# Designing a nanobody against phytanoyl-CoA dioxygenase

The target, phytanoyl-CoA dioxygenase: MEFPIFQVSLQHYSIRNWEEKKKPLLDKIPTGDYTDFMAYQRDLAVPPYLDELSDCVEEEIAHFQQSYPCPVVITNAWTETARQYDYHPVHQHGATGFSAILYLKFSPQCHEATKFYSPFNDPATGDLLEYQPFVKEGDLVIFPSYLLHEGPMNKSKEERTIVSFNIMGEDSFNAYNAGAQR

The starting nanobody, numbered sequentially like the target: EVQLVESGGGLVQPGGSLRLSCAASGVKGGPIVMGWFRQAPGKGREFVATHFNVLLSSRTNYADSVKGRFTISRDNAGNSVYLQMNSLRAEDTAVYYCLFARLGPGPSPFFYGYWGQGTQVTVSS

Computed backbone of the complex, before any changes:
Amino acid sequence: MEFPIFQVSLQHYSIRNWEEKKKPLLDKIPTGDYTDFMAYQRDLAVPPYLDELSDCVEEEIAHFQQSYPCPVVITNAWTETARQYDYHPVHQHGATGFSAILYLKFSPQCHEATKFYSPFNDPATGDLLEYQPFVKEGDLVIFPSYLLHEGPMNKSKEERTIVSFNIMGEDSFNAYNAGAQR
Amino acid sequence: EVQLVESGGGLVQPGGSLRLSCAASGVKGGPIVMGWFRQAPGKGREFVATHFNVLLSSRTNYADSVKGRFTISRDNAGNSVYLQMNSLRAEDTAVYYCLFARLGPGPSPFFYGYWGQGTQVTVSS
């Protein structure tokens, strides 16, 4: 008898009413640079698209948190716009919490979705297991922040834009800011 | 330059009430969280109450020890947070600190958190 002992899950949503939500969000995305990840840190500002992002993902995050033991908060958000030959090397976002990717400008005909790597090797080959979700524009994927992943190289001439954000439990936020944090 | 000014602390008898205020200045953009933490002599800082005004909605959280007695609120301008403390007990004696925190890049330790200097609350008969 075979049974699973550890599970890693990805949640996959198609944003409801995407056609109405796309333009307000896209109009606020900074242009010119590959990413705005560090753009707001010095001035202690928030990304200008945060309200539009919130409106866009509200229903899907509400569904996600039904399976989470406490309410959640979005801790940071950034964008990545890959032009031809841009890529994002393999990385993770930390040991705790969840991360999310919204595919804001994406064409399945010429773009590749984020590639994820399992924390377990394939017993037959010794390689890390890989997973690449089938996504379309307006899809949202949510995954544990510890999962290694990458933005595959965009070989096309069409821009690929995602919005990424991290999710933390409110209890974890409160504990972090109490004297239990170092 | 964000600056936090706390007020409203003082000496009160058990069963009494106090209202703490924290005014933030120099804030640009909306905060993620405003809240109150406290530190009693010889103890670490502990969570009291937070008001989350973040993506999706406003929510409040309370430590179990204060639930039902303390109420956090925020003015409509969004730059002041209040803590109404009722039915005060001796164990509520502490320095109360205001927290203002907003979104930052990266994982959880990269909050842009600002703390006030603290206001003393003493509950003694």

Every structure and binding outcome here is computed; none has been measured.

## Mutant 1

G104S, G106S, S108D and P109Q alter the nanobody's CDR3. G104 grazes target T75 and N76, the G106 backbone hydrogen-bonds to N76, and S108 and P109 have no steady partners. The mutant is predicted to bind more weakly than the starting design. No reliable pose emerges, so the cause is unclear.

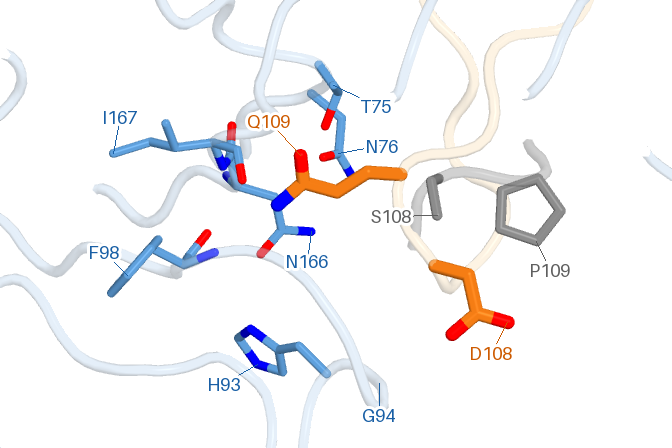
S108D and P109Q overlaid on the earlier pose near target T75, N76 and H93, with old side chains gray, new ones orange and target residues blue. In every panel, a dashed line is a polar contact in that particular model; only those that persist from model to model count as bonds in the text.

## Mutant 2

F52R replaces a CDR2 ring lying against target V73, E170 and F173, while L103F enlarges a CDR3 residue touching target L50, T75 and N76. The pair is predicted to impair binding. The pose is uncertain, but charged arginine may be a poor partner for the greasy V73 and F173.

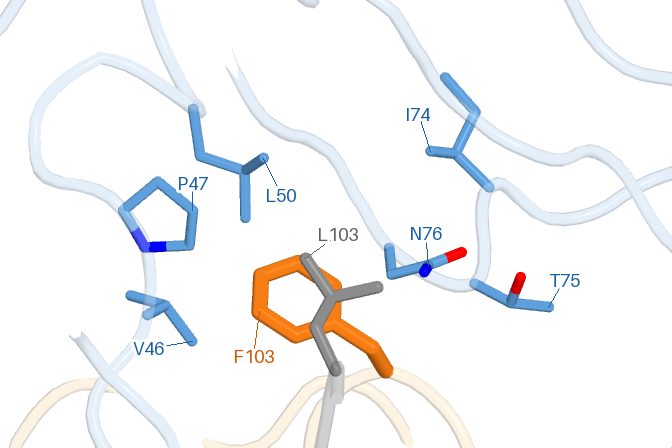
L103F overlaid on the earlier pose near target L50, T75 and N76.

## Mutant 3

F52Y adds a hydroxyl to the same ring. It comes with L56I, at a CDR2 contact with target E58 and I61, and Y112I, at a CDR3 contact with target L44. Binding is predicted to be worse. Without a dependable pose, these plausible substitutions cannot be judged separately.

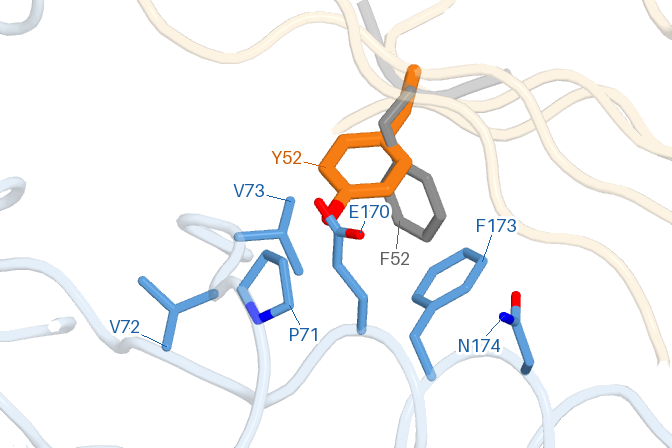
F52Y overlaid on the earlier pose near target V73, E170 and F173.

## Mutant 4

G30M, in CDR1, joins L103Y, P109A and Y112D. G30 brushes target V46, L103 meets L50, T75 and N76, P109 is free, and Y112 rests on target L44. Predicted binding is about the same, and the starting design remains the running best.

The pose shifts: Y103 packs against only N76, and D112 has no steady partner. New contacts from nanobody V27 and K28 to target L44 and D43 may offset losses in CDR3.

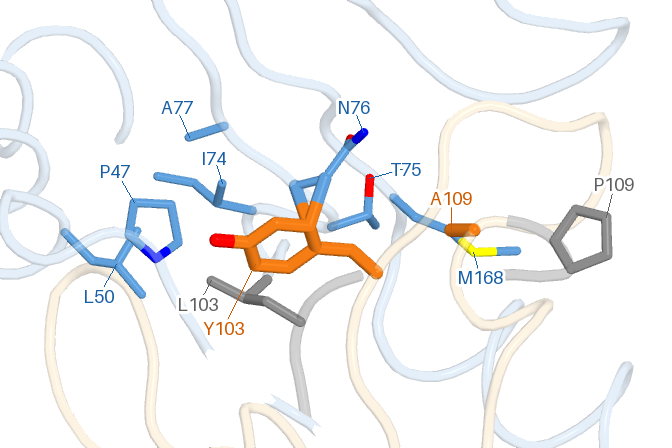
L103Y and P109A near target L50, T75 and N76.

## Mutant 5

L103A trims the leucine beside target L50, P105A replaces a proline on target Q41, and F110P removes a ring that skims target Y176. The mutant is predicted to bind far more tightly and becomes the running best.

A103 makes only light contacts, A105 sits on target Y40, and the P110 backbone hydrogen-bonds to target T75. In CDR1, I32 gains T75 and K28 forms a backbone bond with target L44. Less bulk and a relocated proline may help CDR3 settle along the target's strand, though no single mutation can be credited.

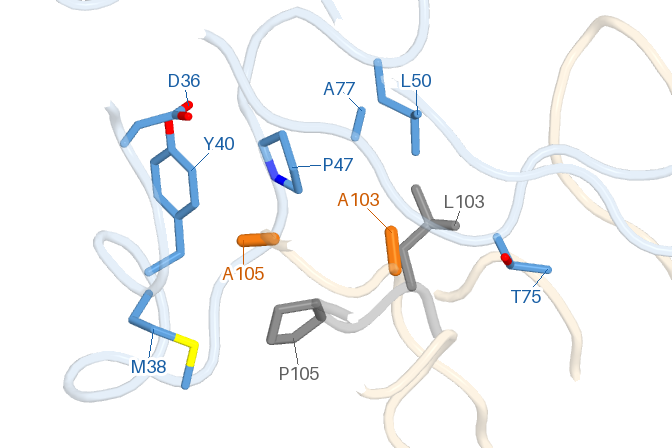
P105A and L103A near target Y40, P47, L50 and T75.

## Mutant 6

N53T changes a CDR2 residue without steady contacts, and G106S changes the glycine bonded to target N76. Together they are predicted to impair binding greatly. No trustworthy pose results, and the earlier contacts offer no explanation.

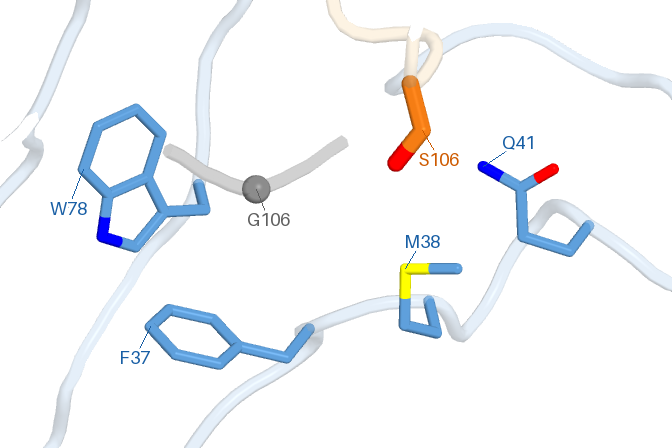
G106S overlaid on the earlier pose near target F37, Q41 and W78.

## Mutant 7

L56G removes a side chain touching target E58. G104S alters a glycine whose backbone now pairs with target T75 and A77. Much weaker binding is predicted, with no settled pose. Glycine at 56 may cost packing and loosen CDR2, but its effect is not isolated.

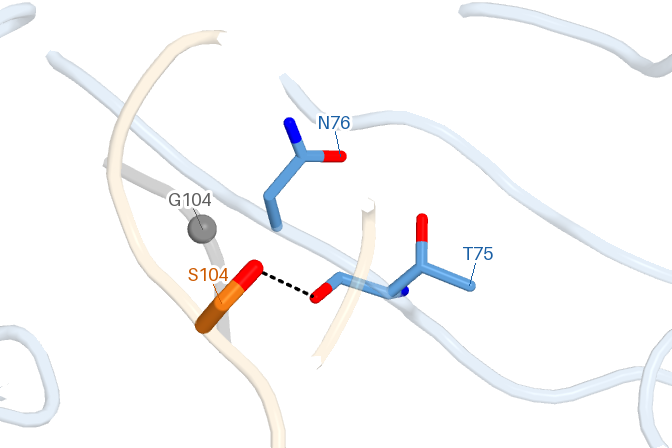
G104S near target T75 and N76.

## Mutant 8

S57E charges a CDR2 position with no steady partner, and P107I replaces a proline nestled against target F37, W78 and H93. This mutant is predicted to bind far worse. Its pose is unresolved. Proline both restrains a loop and stacks well on aromatic rings, which isoleucine may not reproduce.

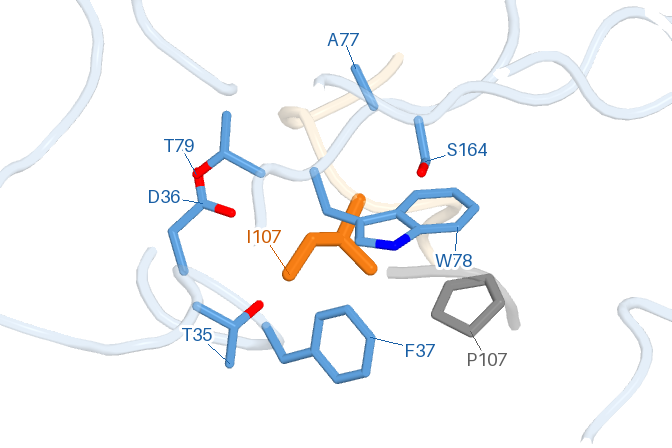
P107I overlaid on the earlier pose near target F37 and W78.

## Mutant 9

V54T and R59S in CDR2 accompany G106S. V54 lightly touches target S54, V73 and I74, R59 lies against target P71 and E170, and G106 bonds to N76. The combination is predicted to impair binding severely.

S59 hydrogen-bonds to E170 but no longer packs on P71, while T54 and S106 make only glancing contacts. Backbone bonds to target N76, A77 and T75 disappear, suggesting that CDR3 has slipped along with the weakened CDR2 contacts.

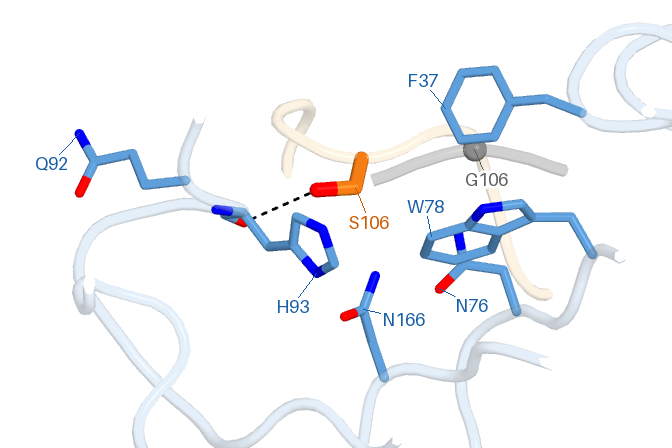
G106S near target F37, N76 and W78, with the old binder overlaid on the new pose.

## Mutant 10

F52K, V54Y and G106Y change the ring on target F173, the valine near target V73 and the glycine at target N76. The prediction is for much worse binding, without a credible pose. Lysine gives up aromatic packing, and the tyrosines may be too large for their sites.

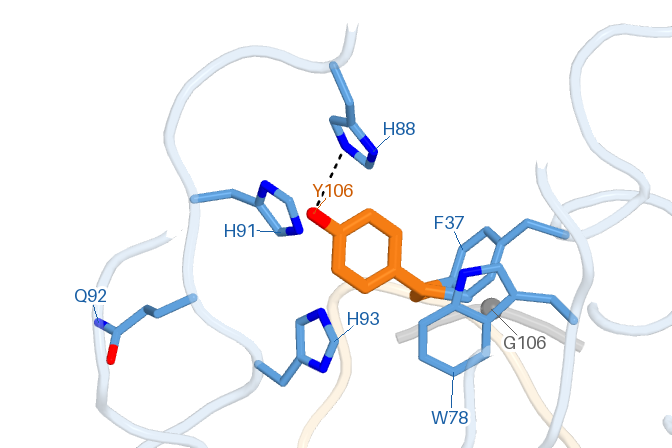
G106Y near target F37, W78 and H93.

## Mutant 11

G26R, G29S and I32V all lie in CDR1. The glycines graze target L44 and V46, respectively, and I32 leans on target T75. The mutant is predicted to bind far more weakly.

S29 still grazes V46, but R26 and V32 lack steady partners, and nanobody K28 releases target L44 and A45. Valine may be too short to reach T75.

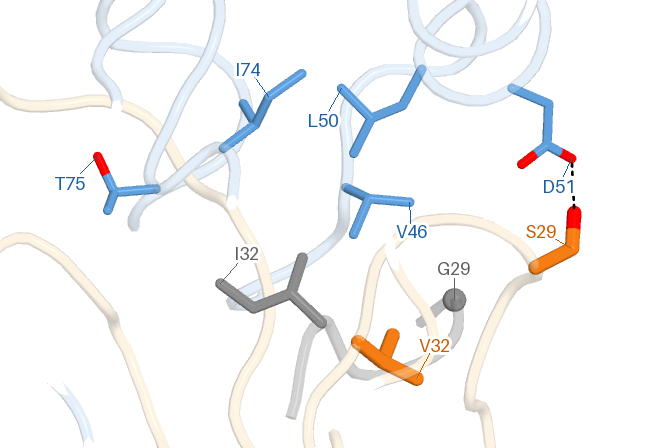
I32V and G29S near target V46, L50 and T75.

## Mutant 12

G104Q adds a long side chain where the backbone pairs with target T75 and A77. P107D places an acid against target F37, W78 and H93. A large loss of binding is predicted, and the pose is undetermined. Shielding a charge from water among aromatic rings is probably costly.

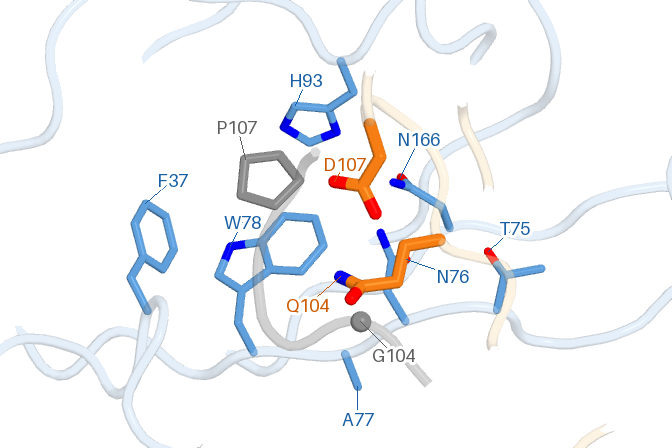
G104Q and P107D overlaid on the earlier pose near target F37, T75, A77 and W78.

## Mutant 13

G26M and V27M alter residues skimming target L44, and I32T alters a contact with T75. F111L replaces a CDR3 ring spanning target T75, M168, F173, Y176 and N177. The set is predicted to impair binding sharply.

Neither methionine finds a steady partner, T32 loses T75, and L111 retains only T75 and F173. Leucine apparently covers less of this broad patch than phenylalanine.

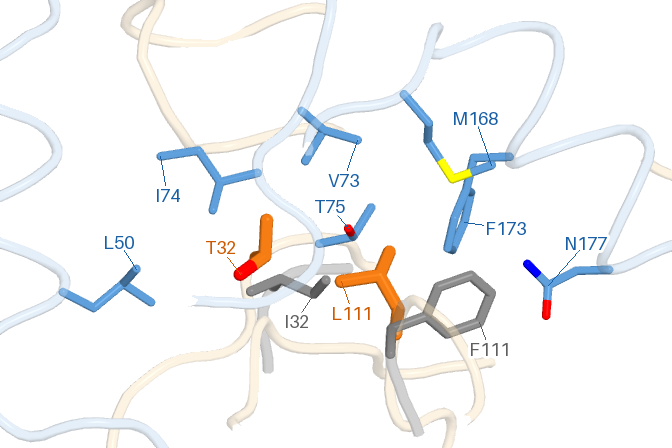
F111L and I32T near target T75, M168, F173 and N177.

## Mutant 14

S57T changes a free residue, S108E one brushing target N76, and Y112R a ring that now packs against and hydrogen-bonds to target Q41. The mutant is predicted to bind worse.

T57 stays free, E108 touches little, and R112 keeps the hydrogen bond without the packing. That loss may contribute, as may nanobody I32 leaving target T75.

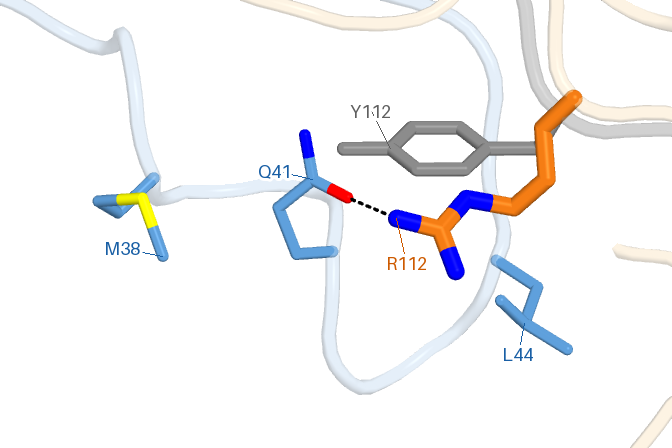
Y112R near target M38, Q41 and L44.

## Mutant 15

V33A shortens a CDR1 side chain on target F173, and P109I replaces a proline whose backbone bonds to target N76. These mutations are predicted to improve binding, giving a new running best.

Both contacts survive. Nanobody T50 now packs on F173 instead of N174, and A105 moves from target Y40 to Q41. The smaller alanine may let F173 sit closer, although P109I could equally be responsible.

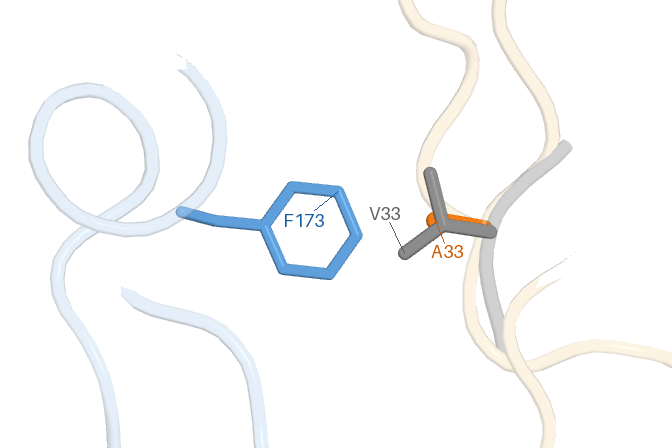
V33A beside target F173.

## Mutant 16

F52S removes the ring on target V73, E170 and F173, while L55I reshapes a CDR2 leucine against target I61 and I74. Binding is predicted to be far weaker, with no convincing pose. Serine is probably too small and polar to fill the ring's place.

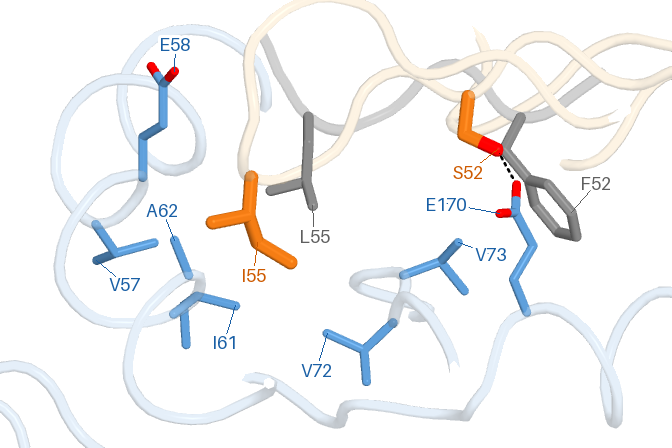
L55I and F52S near target I61, V73 and E170.

## Mutant 17

G26L changes the glycine near target L44, and Y112E the tyrosine on Q41. R59K replaces an arginine that touches target P71 and forms a salt bridge with E170. The mutant is predicted to bind much worse.

L26 and E112 have no steady partners, and K59 loses the salt bridge despite its charge. Arginine's longer reach and flat, hydrogen-bonding tip probably matter here.

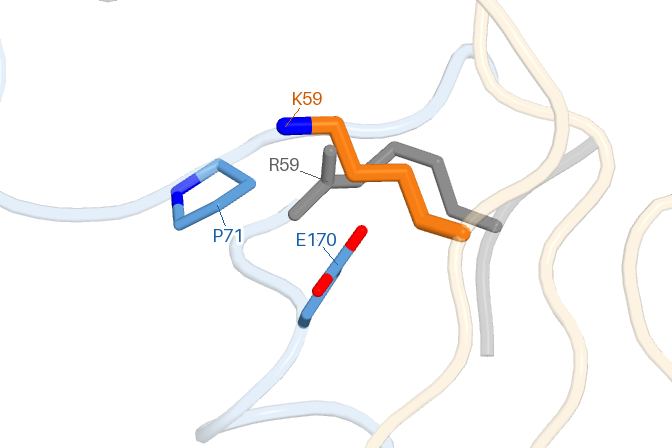
R59K near target P71 and E170.

## Mutant 18

P31V, at a free CDR1 position, joins R102L, G104S and G106S. R102 touches target L44 and bonds to the A45 backbone, while the glycines bond to T75 and N76, respectively. The mutant is predicted to bind more tightly and becomes the running best.

V31 stays free, and L102 finds a nonpolar partner in target V46. S104 pairs with the T75 and A77 backbone, and S106 keeps its N76 bond while packing on target F37. This closer fit may outweigh the lost contacts of nanobody K28. Both serines also appear in weaker mutants, so their effect seems to depend on the accompanying sequence.

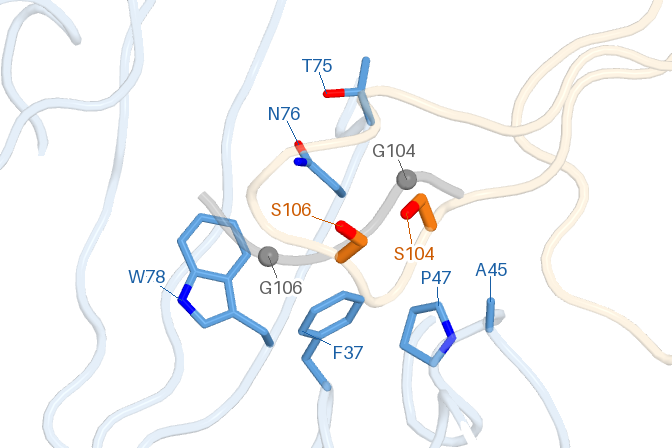
G104S and G106S near target F37, T75 and N76.

## The final design

Mutant 18 is the overall best, carrying the mutations of mutants 5 and 15 along with its own. It has a confidently modelled interface and is predicted to bind far better than the start.

Its sequence: EVQLVESGGGLVQPGGSLRLSCAASGVKGGVIAMGWFRQAPGKGREFVATHFNVLLSSRTNYADSVKGRFTISRDNAGNSVYLQMNSLRAEDTAVYYCLFALASASPSIPFYGYWGQGTQVTVSS

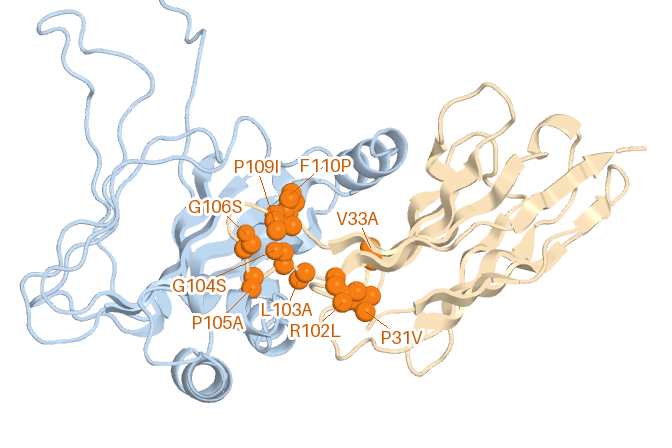
The final complex, with the target pale blue, the nanobody pale orange and changed side chains as orange spheres.

## What this target wants

The predictions favor a CDR3 whose backbone hydrogen-bonds along target T75 to A77. Small residues suit nanobody positions 103 to 106, with leucine at 102 against target V46, proline at 107 against target F37 and W78, and proline at 110.

They also favor nonpolar cover for target F173, supplied by nanobody F52, F111, L99, A101 and a small A33. Nanobody I32 reaches target T75, and L55 and L56 meet the helix bearing target E58 and I61. Target E170 is best served by arginine at 59, while nanobody framework residues F37, F47 and W115 cover target N174 and N177.

The changes to avoid are replacing nanobody F52, P107 or R59, shrinking I32 or F111, and adding bulk at 104 or 106. Because mutations always come in groups here, these preferences remain inferences.